User: The target is a PqqD family protein from Vallitalea, possibly one domain of it: MLITRKMGVIDRFEPEEEEYLLYDSNKNRIKILNKTGAYIWSLIPDNEFINVDDITNELNKKFDTQVGNEKIKEDAKLFVSDLIKGEVVVAREE

The starting binder is a nanobody, numbered sequentially along its chain: QVQLQESGGGLVQAGGSLRLSCAASERSLSIDAMGWFRQGPGKEREFAAAIRWDDDSTYYADSVKGRFTISRDNDKNTVYLQMNSLKPDDTAVYYCAAVSGWFKPDISNPDEVRYWGQGTQVTVSS

In silico complex, binder last:
């Protein structure tokens, strides 16, 4: 599965909280990603599609001492599903 | 999948105390908070207490503030609910809940719960 940021979503990183504010100008709504969500969001470009497996690989590098690799794969799938449902990314088949 | 196992329920007299425990089978990046909901006879399931995983912030329903204390064990994926000054109205099935999300979820909303325990009965007699 390939994903990219949805056009029209504007982000702002808040360094003190380590959070992203996401603004969807088409719906005039603000959403706040928590610390873990903000890290994953930082891996997703706005100008190309990336493979969800690449997100899983980066999460394994960051969290492999805290969470097992199979659980990280499940969590990456859940996160991507939540971003699609939240209408901040678009997905296509490989 | 994360599985939640509650323990510590039972029968207690009004004014008594109980301590509930909930152990999670594994850690997940998706879990933002863990806590407790309860469902009394003929009532809907309602929020009781929660603790946020990253900063240990605690949240309580107004009906339990000052009487219930939520805490966790950092090393065991376990949360505890200390229930003091119990009243007959506290009689309920207490469900452990893991609240997930990356969009800062409303931890008091049962629709934000990703994993539920099977529940433990607490009965407070007069």
């Amino acid at each position: 599965m390939l994903i990219t940021r949805k056009m029209g979503v504007i982000d702002r990183f808040e360094p003190e909280e380590e959070e992203y504010l996401l603004y969807d100008s088409n719906k005039n709504r603000i959403k706040i990603l928590n610390k873990t969500g903000a890290y994953i969001w930082s891996l997703i470009p706005d100008n190309e599609f990336i493979n969800v497996d690449d997100i899983t690989n980066e999460l394994n590098k960051k969290f492999d001492t805290q969470v097992g690799n199979e659980k990280i794969k499940e969590d990456a799938k859940l996160f991507v599903s939540d971003l699609i449902k939240g209408e901040v990314v678009v997905a296509r088949e490989e | 999948q994360v599985q939640l196992q509650e323990s510590g329920g039972g029968l207690v007299q009004a004014g008594g105390s109980l301590r509930l425990s909930c152990a999670a089978s594994e850690r997940s990046l998706s879990i933002d908070a863990m806590g407790w909901f309860r469902q009394g006879p003929g009532k809907e399931r309602e929020f009781a207490a929660a603790i946020r995983w990253d900063d240990d912030s605690t949240y309580y329903a107004d009906s339990v503030k000052g009487r219930f204390t939520i805490s966790r064990d950092n090393d065991k994926n376990t949360v505890y609910l200390q229930m003091n000054s119990l009243k007959p109205d506290d009689t309920a099935v207490y469900y452990c809940a893991a609240v997930s999300g990356w969009f800062k979820p409303d931890i008091s909303n049962p629709d934000e719960v990703r994993y539920w325990g099977q529940g433990t009965q607490v009965t407070v007699s007069s």

Expert: All structures and outcomes here come from computational prediction, with no affinity ever measured.

User: The first mutant is W102P, in CDR3. Trp102 lies against target Thr36, Gly37, Phe79 and Asp82, and its backbone hydrogen-bonds to that of Asn34. For predicted binding, is this an upgrade or a downgrade?

Expert: An upgrade, so it becomes the reference, the design to beat. Pro102 keeps the backbone bond and the contacts with Phe79 and Asp82, trading Thr36 and Gly37 for Leu83. In CDR1, binder Leu29 and Ser30 now reach target Ile72 and Phe79, respectively. The compact ring probably steadies CDR3 and lets the binder settle against the helices.

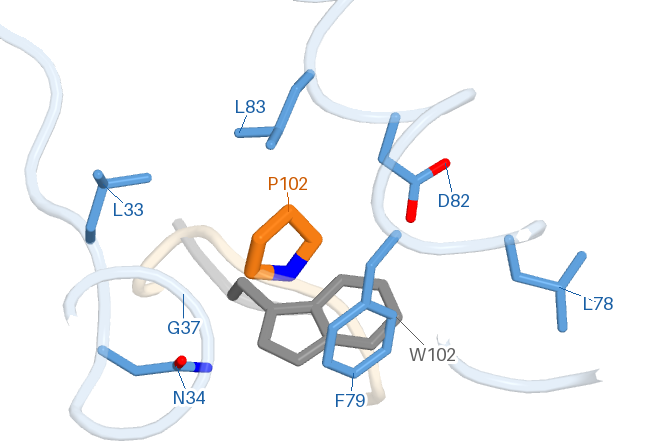
W102P near target Asn34, Phe79, Asp82 and Leu83, with the old side chain gray, the new one orange and target residues blue. In every panel, a dashed line is a polar contact in that particular model; the discussion ignores those that don't recur across predictions.

User: Next is E26Y+S30A, in CDR1. Glu26 forms a salt bridge with target Lys71, and Ser30 touches Phe79. How is modelled binding affected?

Expert: Positively, and this is the new reference. Tyr26 rests against target Val67 and Lys71, while Ala30 stays on Phe79. More nonpolar contact may outweigh the lost salt bridge, though neither change can be credited alone.

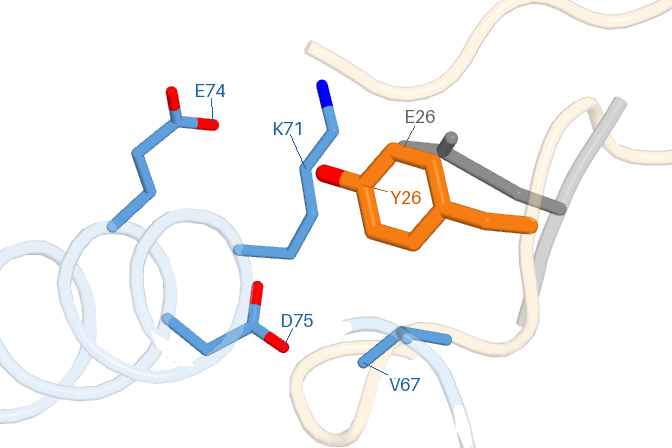
E26Y with target Val67, Lys71, Glu74 and Asp75.

User: Quick sanity check on D32G, where CDR1's Asp32 hydrogen-bonds to target Asn34: predicted gain, loss, or wash?

Expert: A large loss. Gly32 only grazes Asn34, and binder Ala30 shifts from target Phe79 to Leu78. Glycine removes the hydrogen-bonding side chain and may also loosen the loop.

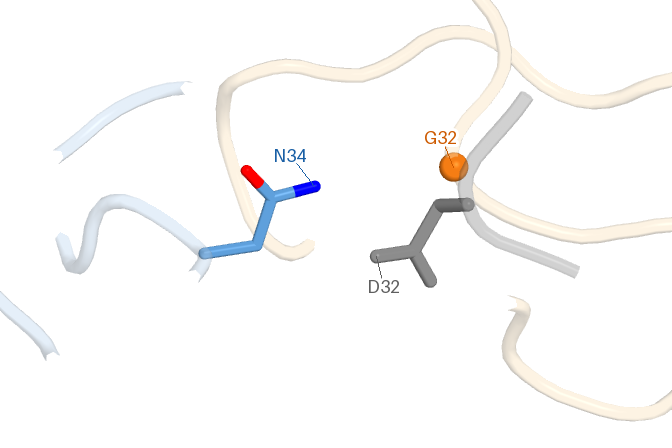
D32G beside target Asn34.

User: CDR3's Phe103 sits among target Lys31, Leu33, Leu83, Gly86 and Val88. Is F103S expected to be an upgrade or a downgrade?

Expert: A steep downgrade. Ser103 merely brushes target Lys31, Ile32 and Leu33. A small polar side chain presumably cannot fill this largely hydrophobic site between strand and helix.

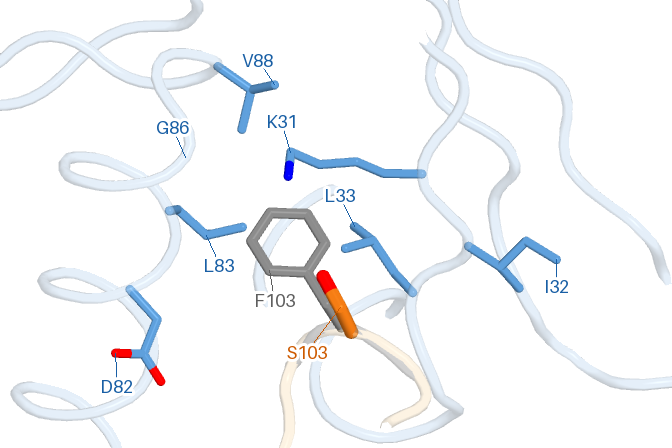
F103S amid target Lys31, Leu33, Leu83, Gly86 and Val88.

User: Arg114, in CDR3, leans on target Leu78 and forms a salt bridge with Asp82. What does R114Y do to predicted binding?

Expert: It weakens it greatly. Tyr114 hydrogen-bonds to Asp82 but leaves Leu78, and binder Ala30 loses target Phe79. A neutral hydroxyl seems a poor substitute for the charge pair.

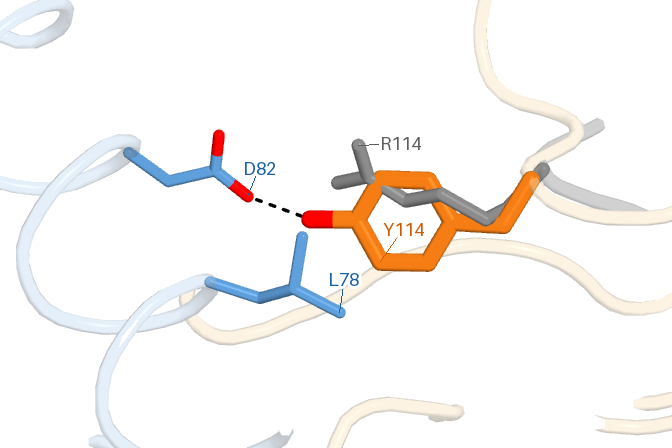
R114Y with target Leu78 and Asp82.

User: In CDR1, Ser28 hydrogen-bonds to target Asp75, and Ala30 touches Phe79. Does S28G+A30P compute as a gain, a loss, or a wash?

Expert: A wash, so the reference stays. Gly28 loses the bond and Pro30 meets target Phe63. Meanwhile binder Tyr26 hydrogen-bonds to Asp75, Arg27 reaches Val67 and Leu29 takes up Phe79. The loop appears to compensate by redistributing its contacts.

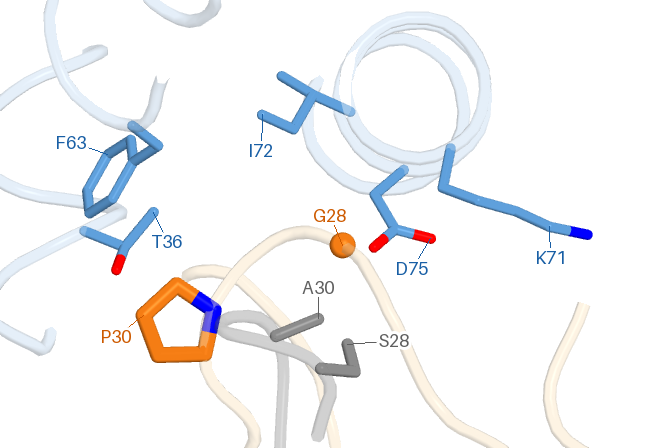
S28G+A30P near target Phe63, Lys71, Ile72 and Asp75, with the old binder laid onto the new pose.

User: CDR3's Lys104 has a salt bridge to target Glu19 and lies along Ile32, bonded backbone to backbone. Arg114 contacts Leu78 and Asp82. Is K104R+R114K a predicted upgrade or downgrade?

Expert: A downgrade. Arg104 preserves the lysine's interactions and adds target Asn34, but Lys114 finds no lasting contact. That makes position 114 the likelier culprit, suggesting that positive charge without arginine's reach is insufficient.

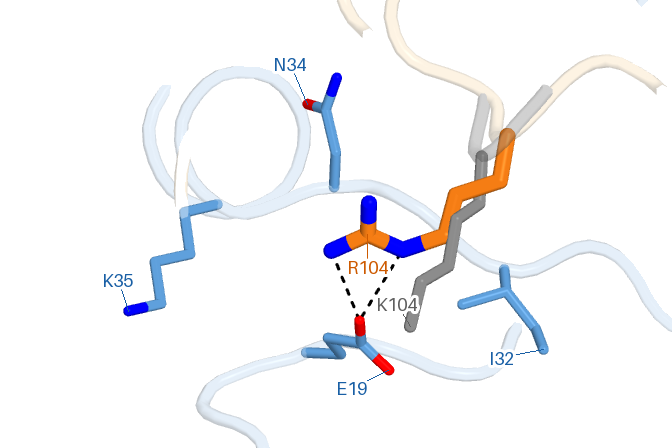
K104R with target Glu19, Ile32, Asn34 and Lys35.

User: How is modelled binding affected by R114F, again replacing the arginine that meets target Leu78 and Asp82?

Expert: Very negatively. Phe114 has no stable hold on the target. Its ring offers Asp82 neither a charge nor a hydrogen-bond donor, which probably explains the drop.

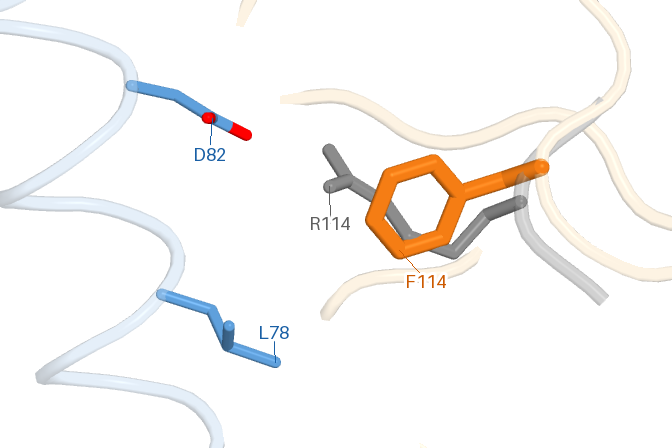
R114F near target Leu78 and Asp82.

User: P102W restores tryptophan where proline touches target Phe79, Asp82 and Leu83 and bonds to Asn34's backbone. Predicted gain, loss, or wash?

Expert: A heavy loss. Trp102 keeps the backbone bond, reaches target Thr36, Gly37 and Ile40, and even hydrogen-bonds to Asp82, but gives up Leu83. Those extra contacts apparently cannot replace proline's fit and rigidity.

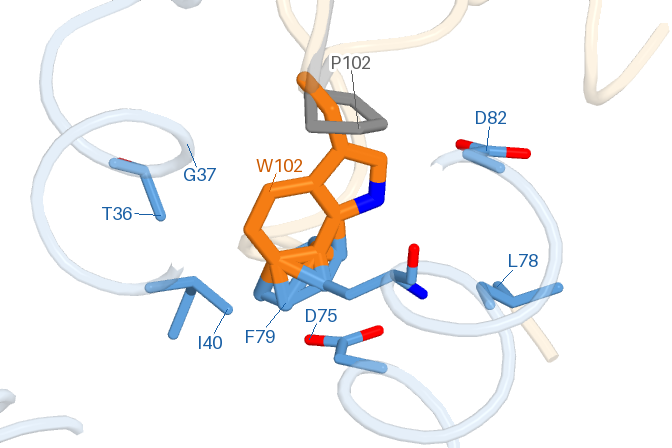
P102W among target Thr36, Gly37, Ile40, Phe79 and Asp82.

User: Ser100, in CDR3, has no consistent contact with the target. Is S100A an upgrade or a downgrade in the predictions?

Expert: An upgrade, and it becomes the reference. Ala100 only skims target Leu78 and Asp82, so direct contact explains little. Binder Ala30 gains target Asp75 and Leu78, however, and Gly101 regains a backbone hydrogen bond to Asn34. The benefit may come from how the loops sit.

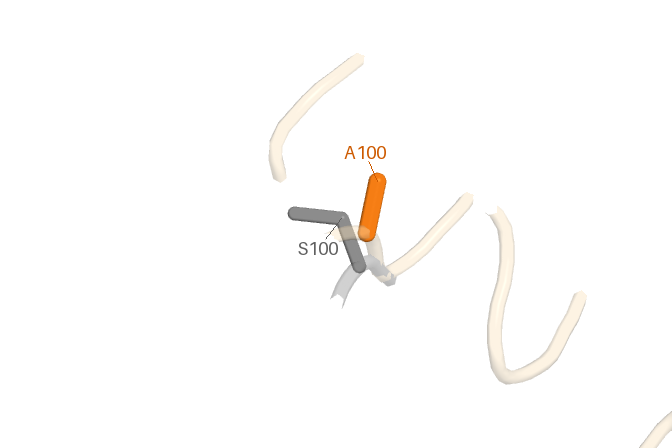
S100A, with no target residue close enough to be drawn.

User: Tyr26 rests on target Val67 and Lys71, and Pro102 on Phe79, Asp82 and Leu83. How does Y26E+P102V affect expected binding?

Expert: Negatively. Glu26 recovers the salt bridge to target Lys71, but loses Val67 and sits near the like-charged Glu74. Val102 keeps proline's contacts and adds Leu33 and Gly37, while binder Leu29 leaves target Leu59. Charge repulsion or a less rigid CDR3 could each contribute.

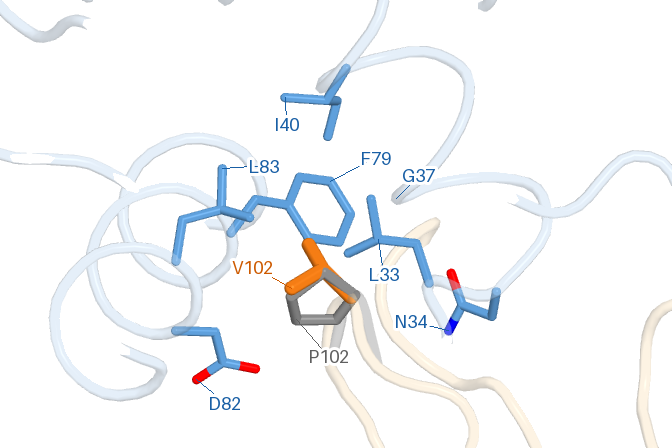
P102V with target Leu33, Gly37, Phe79, Asp82 and Leu83.

User: Now P102M+F103I. Pro102 meets target Phe79, Asp82 and Leu83, while Phe103 meets Lys31, Leu33, Leu83 and Gly86. Gain, loss, or wash, as modelled?

Expert: A large loss. Met102 spreads to target Leu33, Gly37 and Ile40 but leaves Asp82, and Ile103 retains only Lys31. Being hydrophobic seems insufficient without the right shape, though the blame cannot be divided.

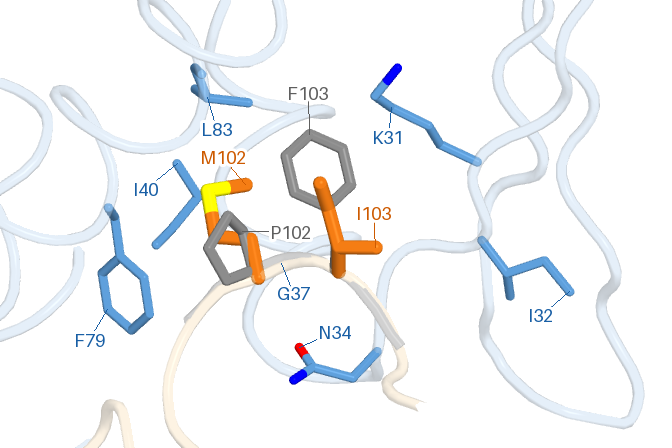
P102M+F103I among target Lys31, Gly37, Ile40, Phe79 and Leu83.

User: R114Y comes up again, now alongside Ala100, with Arg114 still on target Leu78 and paired with Asp82. Predicted upgrade or downgrade?

Expert: A downgrade, though less severe than before. This time Tyr114 touches Leu78 but makes no bond to Asp82. The missing salt bridge is common to both tyrosine mutants and is the likely cause.

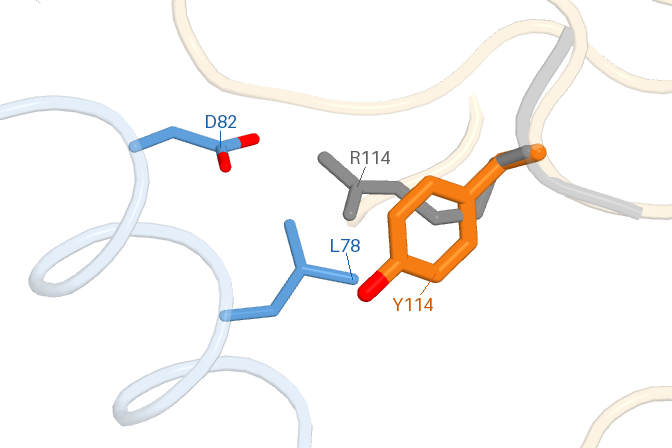
R114Y beside target Leu78 and Asp82.

User: Tyr26 contacts target Val67 and Lys71, while Lys104 pairs with Glu19 and lies along Ile32. How is computed binding affected by Y26D+K104Y?

Expert: It suffers. Asp26 touches only Lys71, and Tyr104 holds Ile32 and its backbone bond but loses the salt bridge. Binder Leu29 also leaves target Leu59, and Asp54 in CDR2 leaves Lys35. Either the lost ring at 26 or the lost charge at 104 could be responsible.

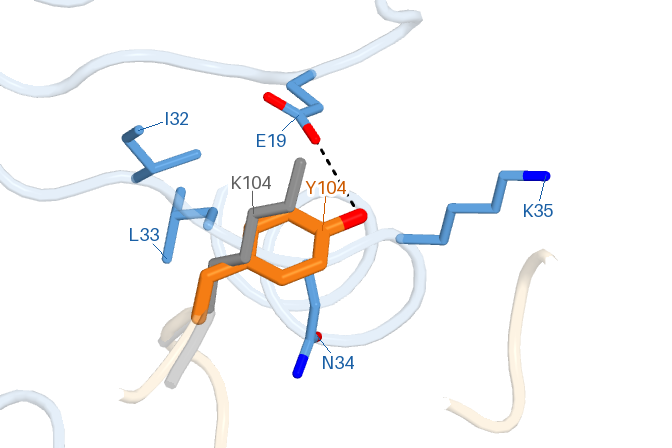
K104Y with target Glu19, Ile32 and Asn34.

User: Quick check on P102Q, replacing the proline against target Phe79, Asp82 and Leu83: predicted gain, loss, or wash?

Expert: A big loss. Gln102 keeps those contacts, adds target Leu33 and Gly37, and hydrogen-bonds to Phe79's backbone, but binder Arg114 loses its salt bridge to Asp82. A flexible polar side chain may suit this mostly nonpolar spot poorly and unsettle its neighbours.

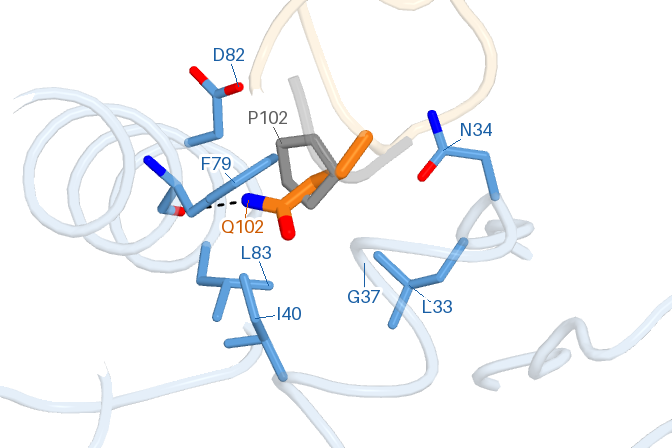
P102Q with target Leu33, Gly37, Phe79, Asp82 and Leu83.

User: In CDR3, Gly101's backbone hydrogen-bonds to target Asn34, and Tyr115 lightly touches Leu78. Is G101L+Y115N expected to be an upgrade or a downgrade?

Expert: A major downgrade. Leu101 presses against target Asn34, Thr36 and Phe79 but loses the hydrogen bond, and Asn115 makes no persistent contact. Leucine may crowd the loop, or the tyrosine may have supported it; this pair cannot distinguish the two.

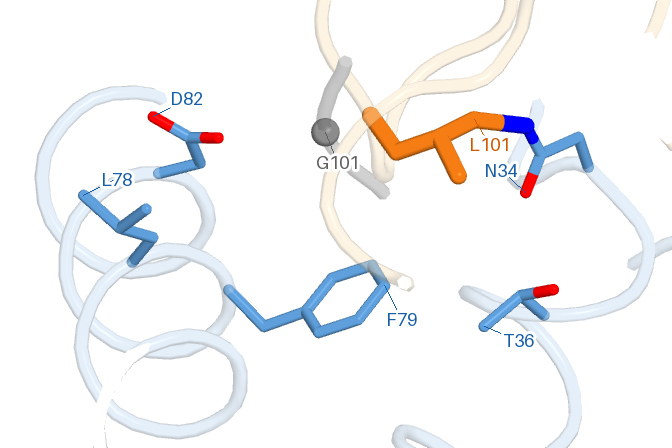
G101L near target Asn34, Thr36 and Phe79.

User: CDR1's Leu29 nestles against target Leu59, Phe63, Ile72 and Asp75, with a backbone hydrogen bond to Asp75. How is predicted binding affected by L29I?

Expert: It isn't, really, and the reference stands. Ile29 trades target Ile72 for Phe79 and keeps the rest, while binder Ala30 loses Leu78. This hydrophobic patch seems to accept either isomer.

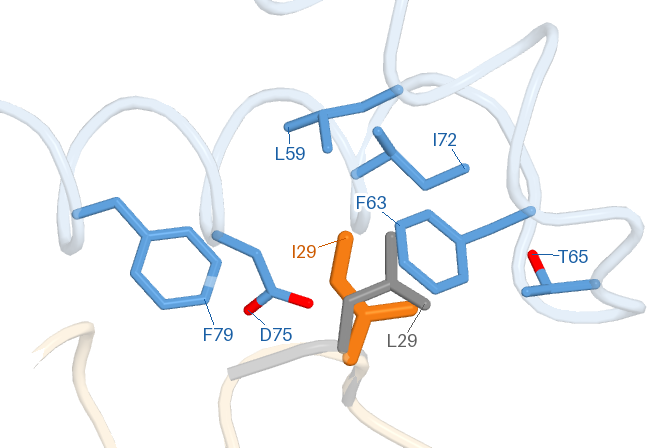
L29I among target Leu59, Phe63, Ile72, Asp75 and Phe79.

User: Which design comes out best overall?

Expert: The one carrying E26Y+S30A+S100A+W102P. It is predicted to bind far better than the start, with a confidently modelled interface.

Its sequence is: QVQLQESGGGLVQAGGSLRLSCAASYRSLAIDAMGWFRQGPGKEREFAAAIRWDDDSTYYADSVKGRFTISRDNDKNTVYLQMNSLKPDDTAVYYCAAVAGPFKPDISNPDEVRYWGQGTQVTVSS

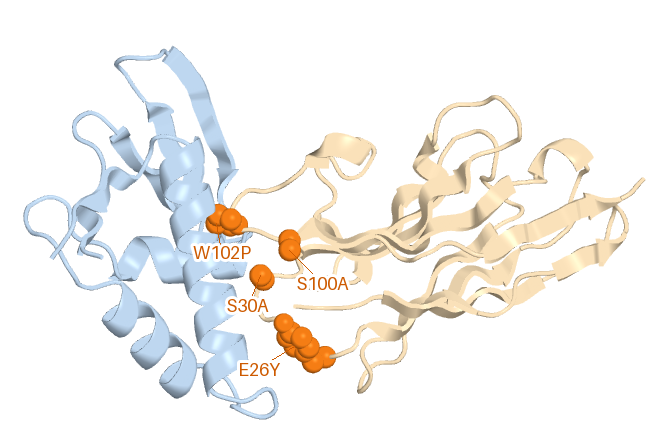
The final complex, with the target pale blue, the binder pale orange and side chains that differ from the start as orange spheres.

User: What does this target want from a binder?

Expert: The predictions favor a CDR3 with proline at 102 against target Phe79, Asp82 and Leu83, and phenylalanine at 103 between Leu33 and Leu83. Backbone hydrogen bonds tie this stretch to target Ile32 and Asn34. Arginine at 114 serves Asp82 best, and alanine is preferred to serine at 100. Glycine at 101 and a positive side chain at 104 for target Glu19 look worth keeping, though both were changed only in pairs.

In CDR1, they favor aspartate at 32 for target Asn34, and leucine or isoleucine at 29 against Leu59 and Phe63. Tyrosine at 26, over Val67 and Lys71, helps in combination with alanine at 30, while positions 28 and 30 tolerate some joint variation.

They argue against bulky or flexible residues at 102, smaller ones at 103, glycine at 32, aromatics at 114 and, less certainly, acids at 26. Added contacts alone are a poor guide, since several mutants gain them and are still predicted to bind worse.